Student: The target is a cupin domain protein from Eubacteriales: MNAENLSVFPAGKPNDAYAEYFTGQSYLAMLSTEQVVIGNVTFEPGCRNHWHIHHADKGGGQILLVTAGRGYYQEWGKEARELKPGDAVAIPAGVKHWHGAAPDSWFQHLAVEVPGEYCRNEWCEPVTGEDYDKLG

The starting nanobody, numbered sequentially like the target, is: QVQLQESGGGLVQAGGSLRLSCAASGFTGLIVIIGWYRQAPGKEREFVAAIRLLGGPVYADSVKGRFTISRDNAKNTVYLQMNSLKPEDTAVYYCAAIVDLPTRFERYWGQGTQVTVSS

The predicted pose of the binder on its target:
């Protein structure tokens, strides 16, 4: 299985633009760039982003719409939640979290940037292999 | 022609402020990230701040709370408001953009603008 065959949405190209904040290889296709920004983000097995926070004074955050594969979403201090196609995750502004592929699966989701006031991202530490490898 | 044109650099006293501008023109693809790097003499070029189409503004720890990045889409221009400047902020500031091209993301650099903060 490769990135191009996971769903009806294009996977795009290697995510060099955001690679600094991922462990492993991801792919990005920009789907909508007006009104509401939407990207299709694809993760190779084992790939995940760092812990991060979507800040906003009002509104903001991000919605994940899972389109392929199997992955995880985890808020700081909580158990990781397994994600599969059809799942939606509404990530509020101010919540420290990460998401990415399961260790043995590709994972793909749409990322929908929720409109807000003074939105900005804070990238935190990588998700350690020790923590990540406990997931199935 | 693809251009990133920086302006607004100069000499300022410690504690002062400057506003840098970067006007982008001639791009055939979508700019997905645009922002600022800086390089002091004898040091590696380092990240300062950027605006990302997906994910919004991001700042280096060394400038967080003092610098603010903003974008005027109508003018296709990005700004860096630099407040509470320190001698350590002295550097050549480079505008950089990452563009979504058909087969790859590609980075472009401006020519740089000097910022000097005197004590």
């Amino acid at each position: 299985m490769n990135a191009e065959n996971l769903s009806v949405f294009p996977a795009g190209k290697p995510n060099d633009a955001y690679a600094e904040y991922f462990t492993g290889q991801s792919y990005l296709a920009m789907l909508s760039t007006e009104q509401v920004v939407i990207g299709n983000v694809t993760f190779e097995p084992g790939c995940r982003n760092h812990w991060h926070i979507h800040h906003a004074d009002k509104g903001g955050g991000q919605i994940l719409l899972v389109t392929a594969g199997r992955g995880y979403y985890q808020e700081w201090g909580k158990e990781a939640r397994e994600l599969k196609p059809g799942d939606a995750v509404a990530i509020p502004a101010g919540v420290k979290h990460w998401h990415g592929a399961a260790p043995d699966s590709w994972f793909q989701h749409l990322a929908v940037e929720v409109p807000g006031e003074y939105c900005r991202n804070e990238w935190c530490e990588p998700v350690t292999g020790e923590d990540y490898d406990k997931l199935g | 022609q693809v251009q990133l044109q920086e302006s607004g650099g100069g000499l300022v006293q410690a504690g002062g402020s400057l506003r840098l501008s970067c006007a982008a023109s001639g791009f055939t693809g979508l700019i997905v990230i645009i922002g600022w790097y800086r390089q002091a003499p004898g040091k590696e070029r380092e990240f300062v701040a950027a605006i990302r189409l997906l994910g919004g503004p991001v700042y280096a720890d060394s400038v967080k709370g003092r610098f603010t990045i903003s974008r005027d889409n109508a003018k296709n221009t990005v700004y860096l408001q630099m407040n509470s400047l320190k001698p350590e902020d002295t550097a050549v500031y480079y505008c950089a953009a990452i563009v979504d091209l058909p087969t790859r993301f590609e980075r472009y650099w401006g020519q740089g603008t000097q910022v000097t903060v005197s004590s």

Tutor: Every structure and outcome here is a computational prediction, and none comes from an assay.

Student: What does I98L do in the first round?

Tutor: It is expected to give a weaker binder, so the starting design remains the baseline. Ile98, in the binder's CDR3 loop, rests against target Ala17. Leucine is the same size but branches differently, so shape may matter, though the variant has no reliable pose to confirm that.

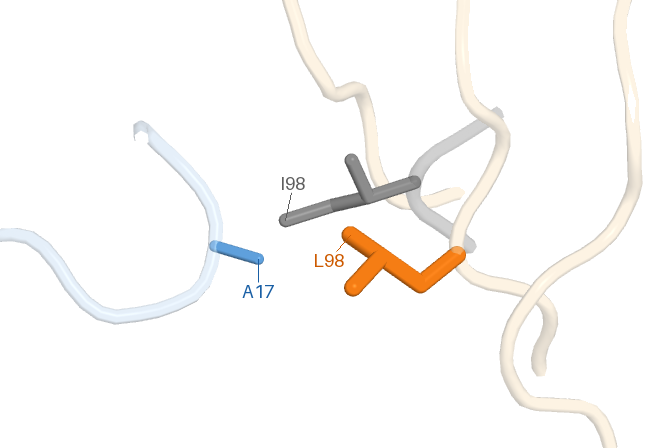
I98L beside target Ala17, with the old side chain gray, the new one orange and target residues blue. Throughout, dashed lines are the polar contacts of just the one model drawn; only those that persist from model to model count as bonds in the text.

Student: What about L53G with L54P?

Tutor: A weaker binder is expected again. In CDR2, Leu53 touches target Met30 and Thr33, while Leu54 lies against target Tyr18, Val37, Ala111 and Glu113, its backbone hydrogen-bonded to Tyr18. The variant cannot be placed confidently. Glycine removes a side chain and proline constrains the backbone, so either could be responsible.

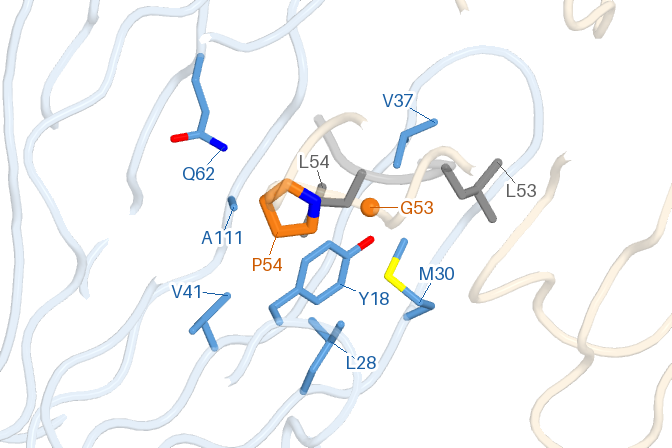
L53G and L54P near target Tyr18, Met30, Val37 and Ala111.

Student: And L54F alone?

Tutor: This is expected to be a stronger binder and becomes the baseline. Phe54 keeps leucine's contacts and also reaches target Met30, Ile38 and Gly39, suggesting that the ring covers more of this largely nonpolar patch. Binder Arg52 gains a hydrogen bond to the target's Asn121 backbone but stops packing against Tyr21, and binder Gly55 loses hydrogen bonds to the target's Glu113 and Asn121 side chains.

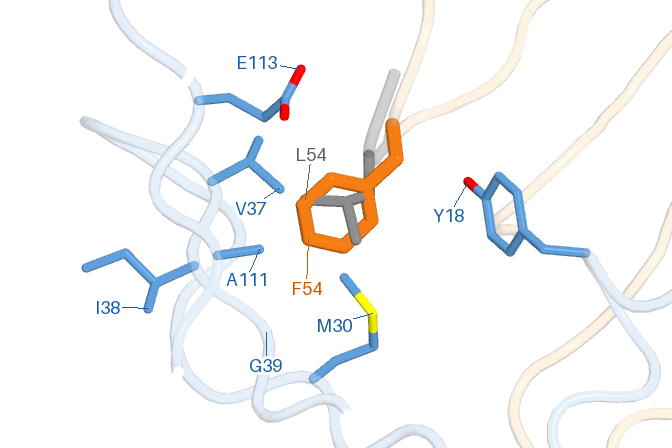
L54F among target Tyr18, Met30, Val37, Ile38 and Gly39.

Student: How does G55T fare next door?

Tutor: It is expected to be a much weaker binder. Binder Gly55 still makes a backbone-to-backbone hydrogen bond with target Asn121, whereas the threonine variant has no dependable pose. The site may need glycine's small size or its freedom of backbone angles.

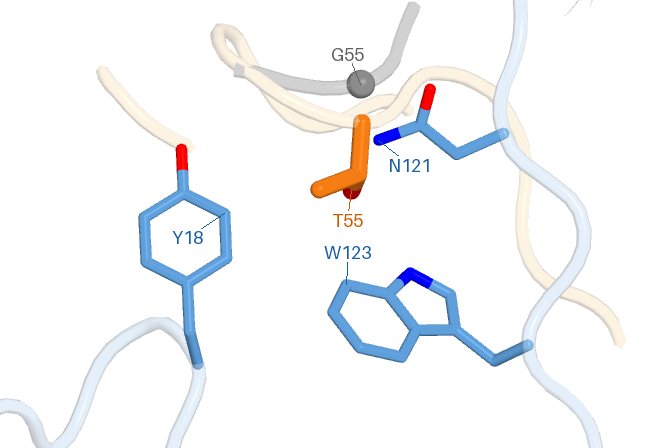
G55T beside target Tyr18, Asn121 and Trp123.

Student: What happens with R52L?

Tutor: The variant is expected to bind about as well as the baseline, so Arg52 stays. Arginine touches target Tyr18 and hydrogen-bonds to Tyr21 and the Asn121 backbone, while leucine simply lies against both tyrosines. Binder Gly55 regains its bond to target Glu113, and binder Pro57 and Val58 pick up contacts with target Asn121. These gains plausibly offset the lost hydrogen bonds.

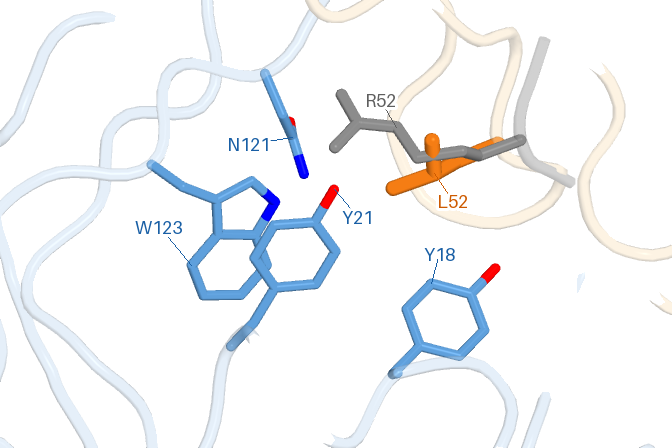
R52L with target Tyr18, Tyr21 and Asn121.

Student: And the swap D100E?

Tutor: That is expected to make a far weaker binder. Asp100 in CDR3 forms a salt bridge with target Lys13. Glutamate keeps the charge but adds a carbon, and no trustworthy pose emerges, which suggests that charge alone is not enough and reach matters.

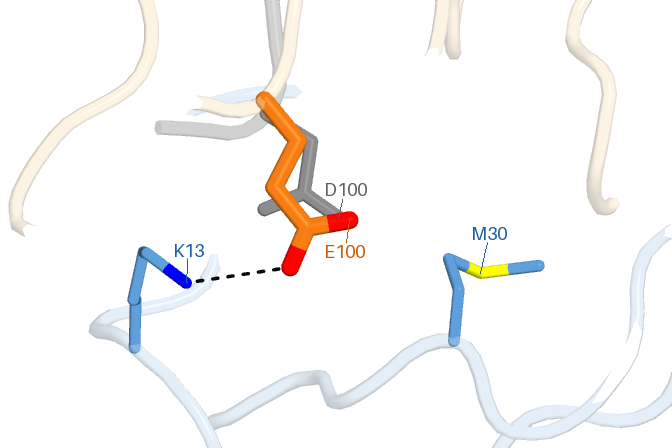
D100E near target Lys13 and Met30.

Student: What comes of I33T with F105P?

Tutor: A much weaker binder is expected. Ile33 in CDR1 contacts target Ala17 and Tyr18, and Phe105 in CDR3 covers target Lys13, Asn15, Ala17 and Leu28. Both swaps remove nonpolar surface, and proline may reshape the loop, but the variant's placement is uncertain and their effects cannot be separated.

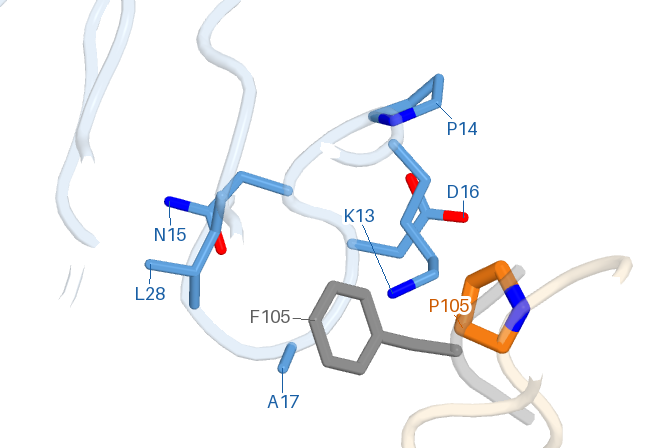
F105P laid onto the earlier design's pose, near target Lys13, Asn15, Ala17 and Leu28.

Student: How about D100W with P102D?

Tutor: This too is expected to be a far weaker binder. Tryptophan cannot make binder Asp100's salt bridge to target Lys13, a residue that binder Pro102 only grazes. A new acid at 102 apparently fails to compensate, although there is no reliable structure to inspect.

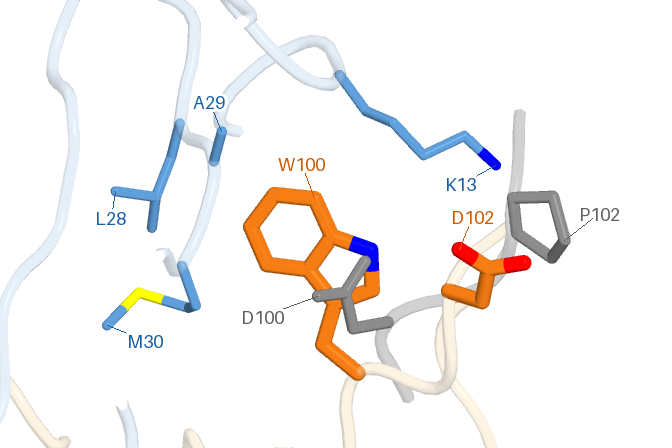
D100W and P102D with target Lys13, Leu28, Ala29 and Met30.

Student: What does the round with R52F and P57L show?

Tutor: The pair is expected to give a stronger binder, and both join Phe54 in the baseline. Phe52 trades arginine's hydrogen bonds for packing against both target Tyr18 and Tyr21. Leu57 keeps proline's contact with target Arg120 and adds backbone hydrogen bonds with Cys119 and Asn121 in the same strand. Binder Gly55 also bonds to target Glu113, and binder Val58 touches target Asn121. Unlike proline, leucine has a backbone NH to donate, which may improve strand pairing, but neither swap is tested alone.

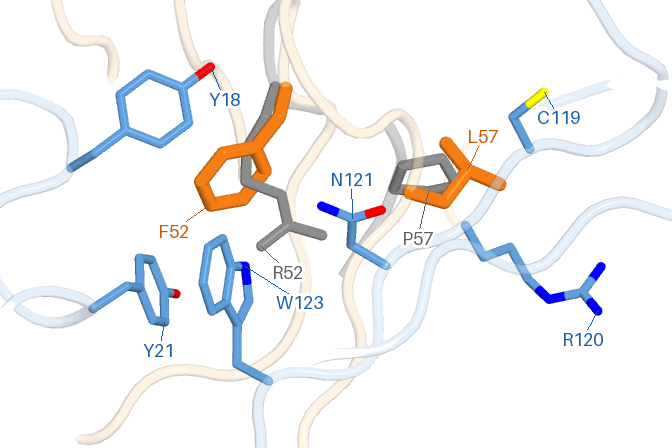
R52F and P57L with target Tyr18, Tyr21, Cys119, Arg120 and Asn121.

Student: And V58T together with D100W?

Tutor: They are expected to produce a much weaker binder. Binder Val58 sits against target Asn121 and Trp123, and threonine makes that position more polar, while Trp100 again removes the charge facing target Lys13. No convincing pose results. The earlier rounds make position 100 a suspect, without clearing Thr58.

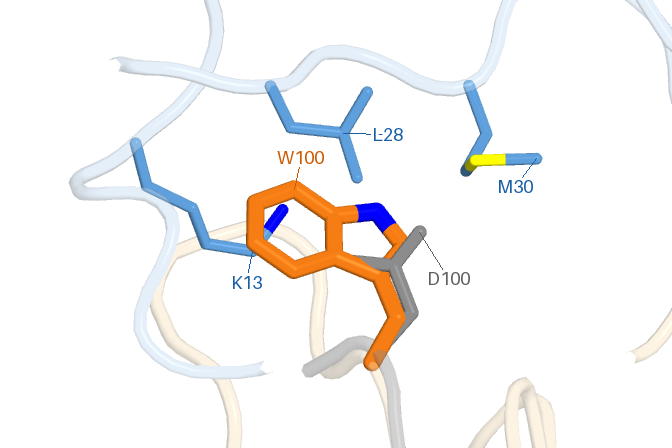
D100W laid onto the earlier design's pose, near target Lys13, Leu28 and Met30.

Student: What about I33L with F105S?

Tutor: Expect a far weaker binder. Leu33 only brushes target Ala17, where isoleucine meets both Ala17 and Tyr18. Ser105 gives up the ring's contacts with target Lys13, Asn15, Ala17 and Leu28 for a faint touch on Asp16. Binder Leu53 also loses target Val37, though binder Gly55 adds a bond to target Asn121. Losing the broad aromatic surface is a plausible cause, but it is not isolated.

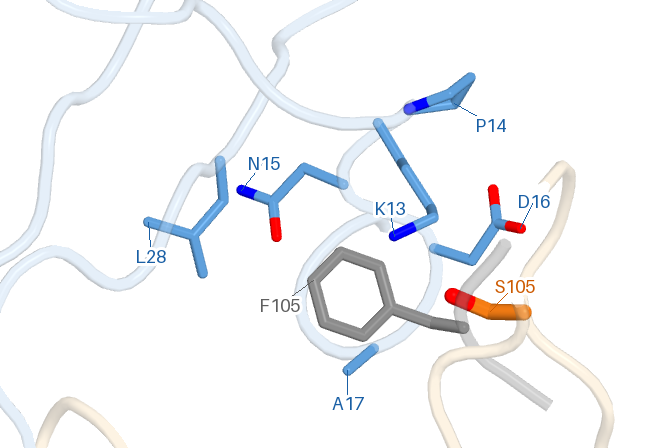
F105S with target Lys13, Asn15, Asp16, Ala17 and Leu28.

Student: How do D100Y and R104T fare?

Tutor: The result is expected to be a much weaker binder. Tyr100 lies against target Lys13 and Met30 and hydrogen-bonds to the Met30 backbone, but the salt bridge is gone, and binder Phe105 loses target Asn15 and Leu28. Binder position 104 hardly reaches Lys13 with either residue. The new contacts seem a poor exchange for the old.

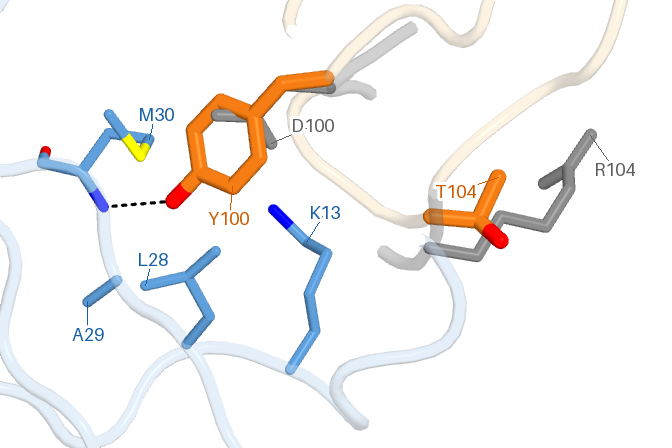
D100Y and R104T near target Lys13, Leu28 and Met30.

Student: What happens with I33A and F54L?

Tutor: This variant is expected to be a stronger binder, and it becomes the baseline. Ala33 has no steady target contact, giving up Ala17 and Tyr18. Leu54, the original residue, keeps target Tyr18, Met30, Val37 and Glu113 but loses Ile38, Gly39 and Ala111. Binder Leu30 gains target Met30, while binder Val58 loses target Asn121. These contacts do not explain the improvement. The best residue at 54 may depend on its neighbours.

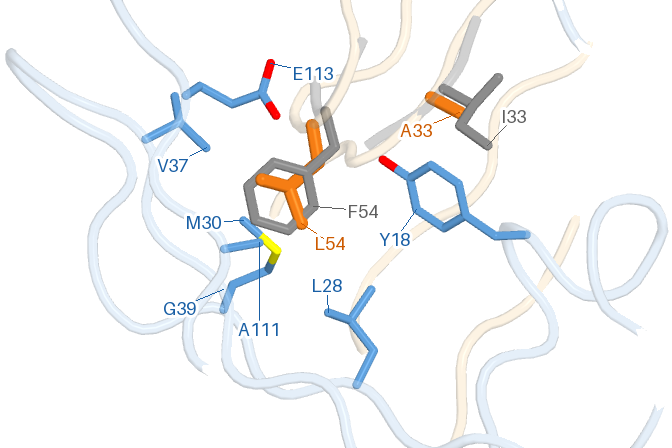
I33A and F54L with target Tyr18, Met30, Val37, Ala111 and Glu113.

Student: And L53I?

Tutor: It is expected to be neither a stronger nor a weaker binder, so Leu53 stays. Both side chains meet target Met30, Thr33 and Val37, so this patch seems to accept either branching pattern.

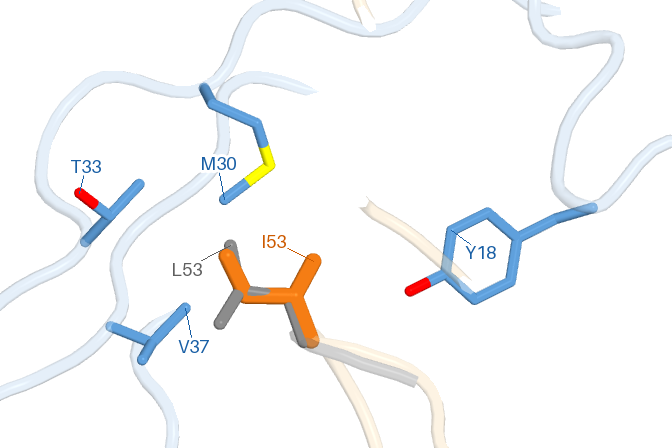
L53I beside target Met30, Thr33 and Val37.

Student: What does F52E do?

Tutor: It is expected to give a weaker binder. Like Phe52, Glu52 touches target Tyr18, and it adds a hydrogen bond to Tyr21, while binder Leu54 gains target Leu28. Partly burying a carboxylate among aromatic rings may cost more than that bond repays. R52L likewise suggests that bonding to Tyr21 is dispensable.

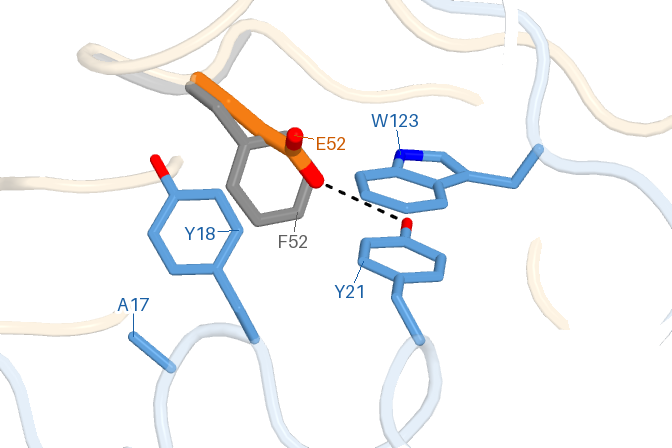
F52E near target Tyr18, Tyr21 and Trp123.

Student: And V58W?

Tutor: A much weaker binder is expected. Trp58 retains valine's contact with target Trp123 and adds Tyr21, so the contacts alone do not account for it. The bulky ring may be hard to fit beside the paired backbones.

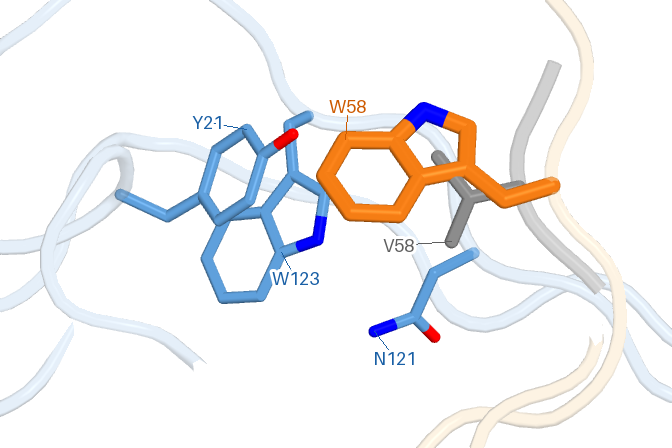
V58W with target Tyr21, Asn121 and Trp123.

Student: Which design comes out best overall?

Tutor: The one carrying I33A, R52F and P57L, with position 54 back at leucine. It is expected to be a much stronger binder than the start, and its interface is modelled confidently: QVQLQESGGGLVQAGGSLRLSCAASGFTGLIVAIGWYRQAPGKEREFVAAIFLLGGLVYADSVKGRFTISRDNAKNTVYLQMNSLKPEDTAVYYCAAIVDLPTRFERYWGQGTQVTVSS

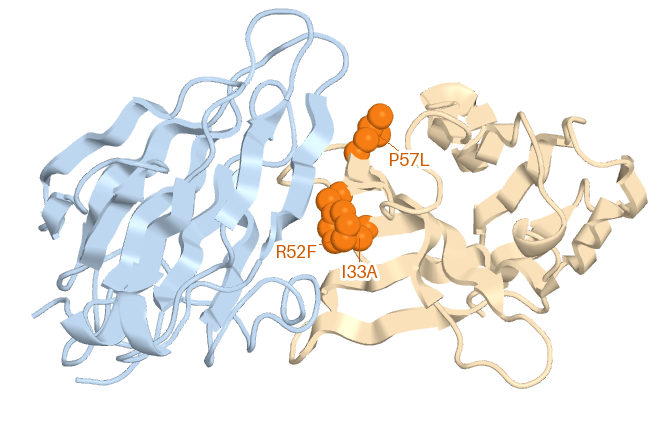
The whole final complex, with the target pale blue, the binder pale orange and the side chains from I33A, R52F and P57L as orange spheres.

Student: So what does this target want from a binder?

Tutor: The predictions favor a largely nonpolar CDR2 whose backbone can pair with a target strand. Binder Gly55 and Leu57 make that pairing, with target Asn121 and, for Leu57, Cys119, while compact Val58 meets target Trp123. Binder Phe52 rests on target Tyr18, and binder Leu30, Leu53 and Leu54 cover the patch around target Met30, with isoleucine equally acceptable at 53. Position 33 can be small in this setting.

In CDR3, they favor short, acidic Asp100 facing target Lys13, Ile98 against target Ala17, and aromatic Phe105 across target Lys13, Ala17 and Leu28. Framework Lys64 also forms a salt bridge with target Glu122, though no round tests it.

They argue against replacing binder Asp100, even with glutamate, and against threonine at 55, tryptophan at 58, glutamate at 52 or leucine at 98. Paired swaps also caution against stripping the nonpolar bulk from 53 and 54 or the ring from 105. Fit appears to count for more than added contact.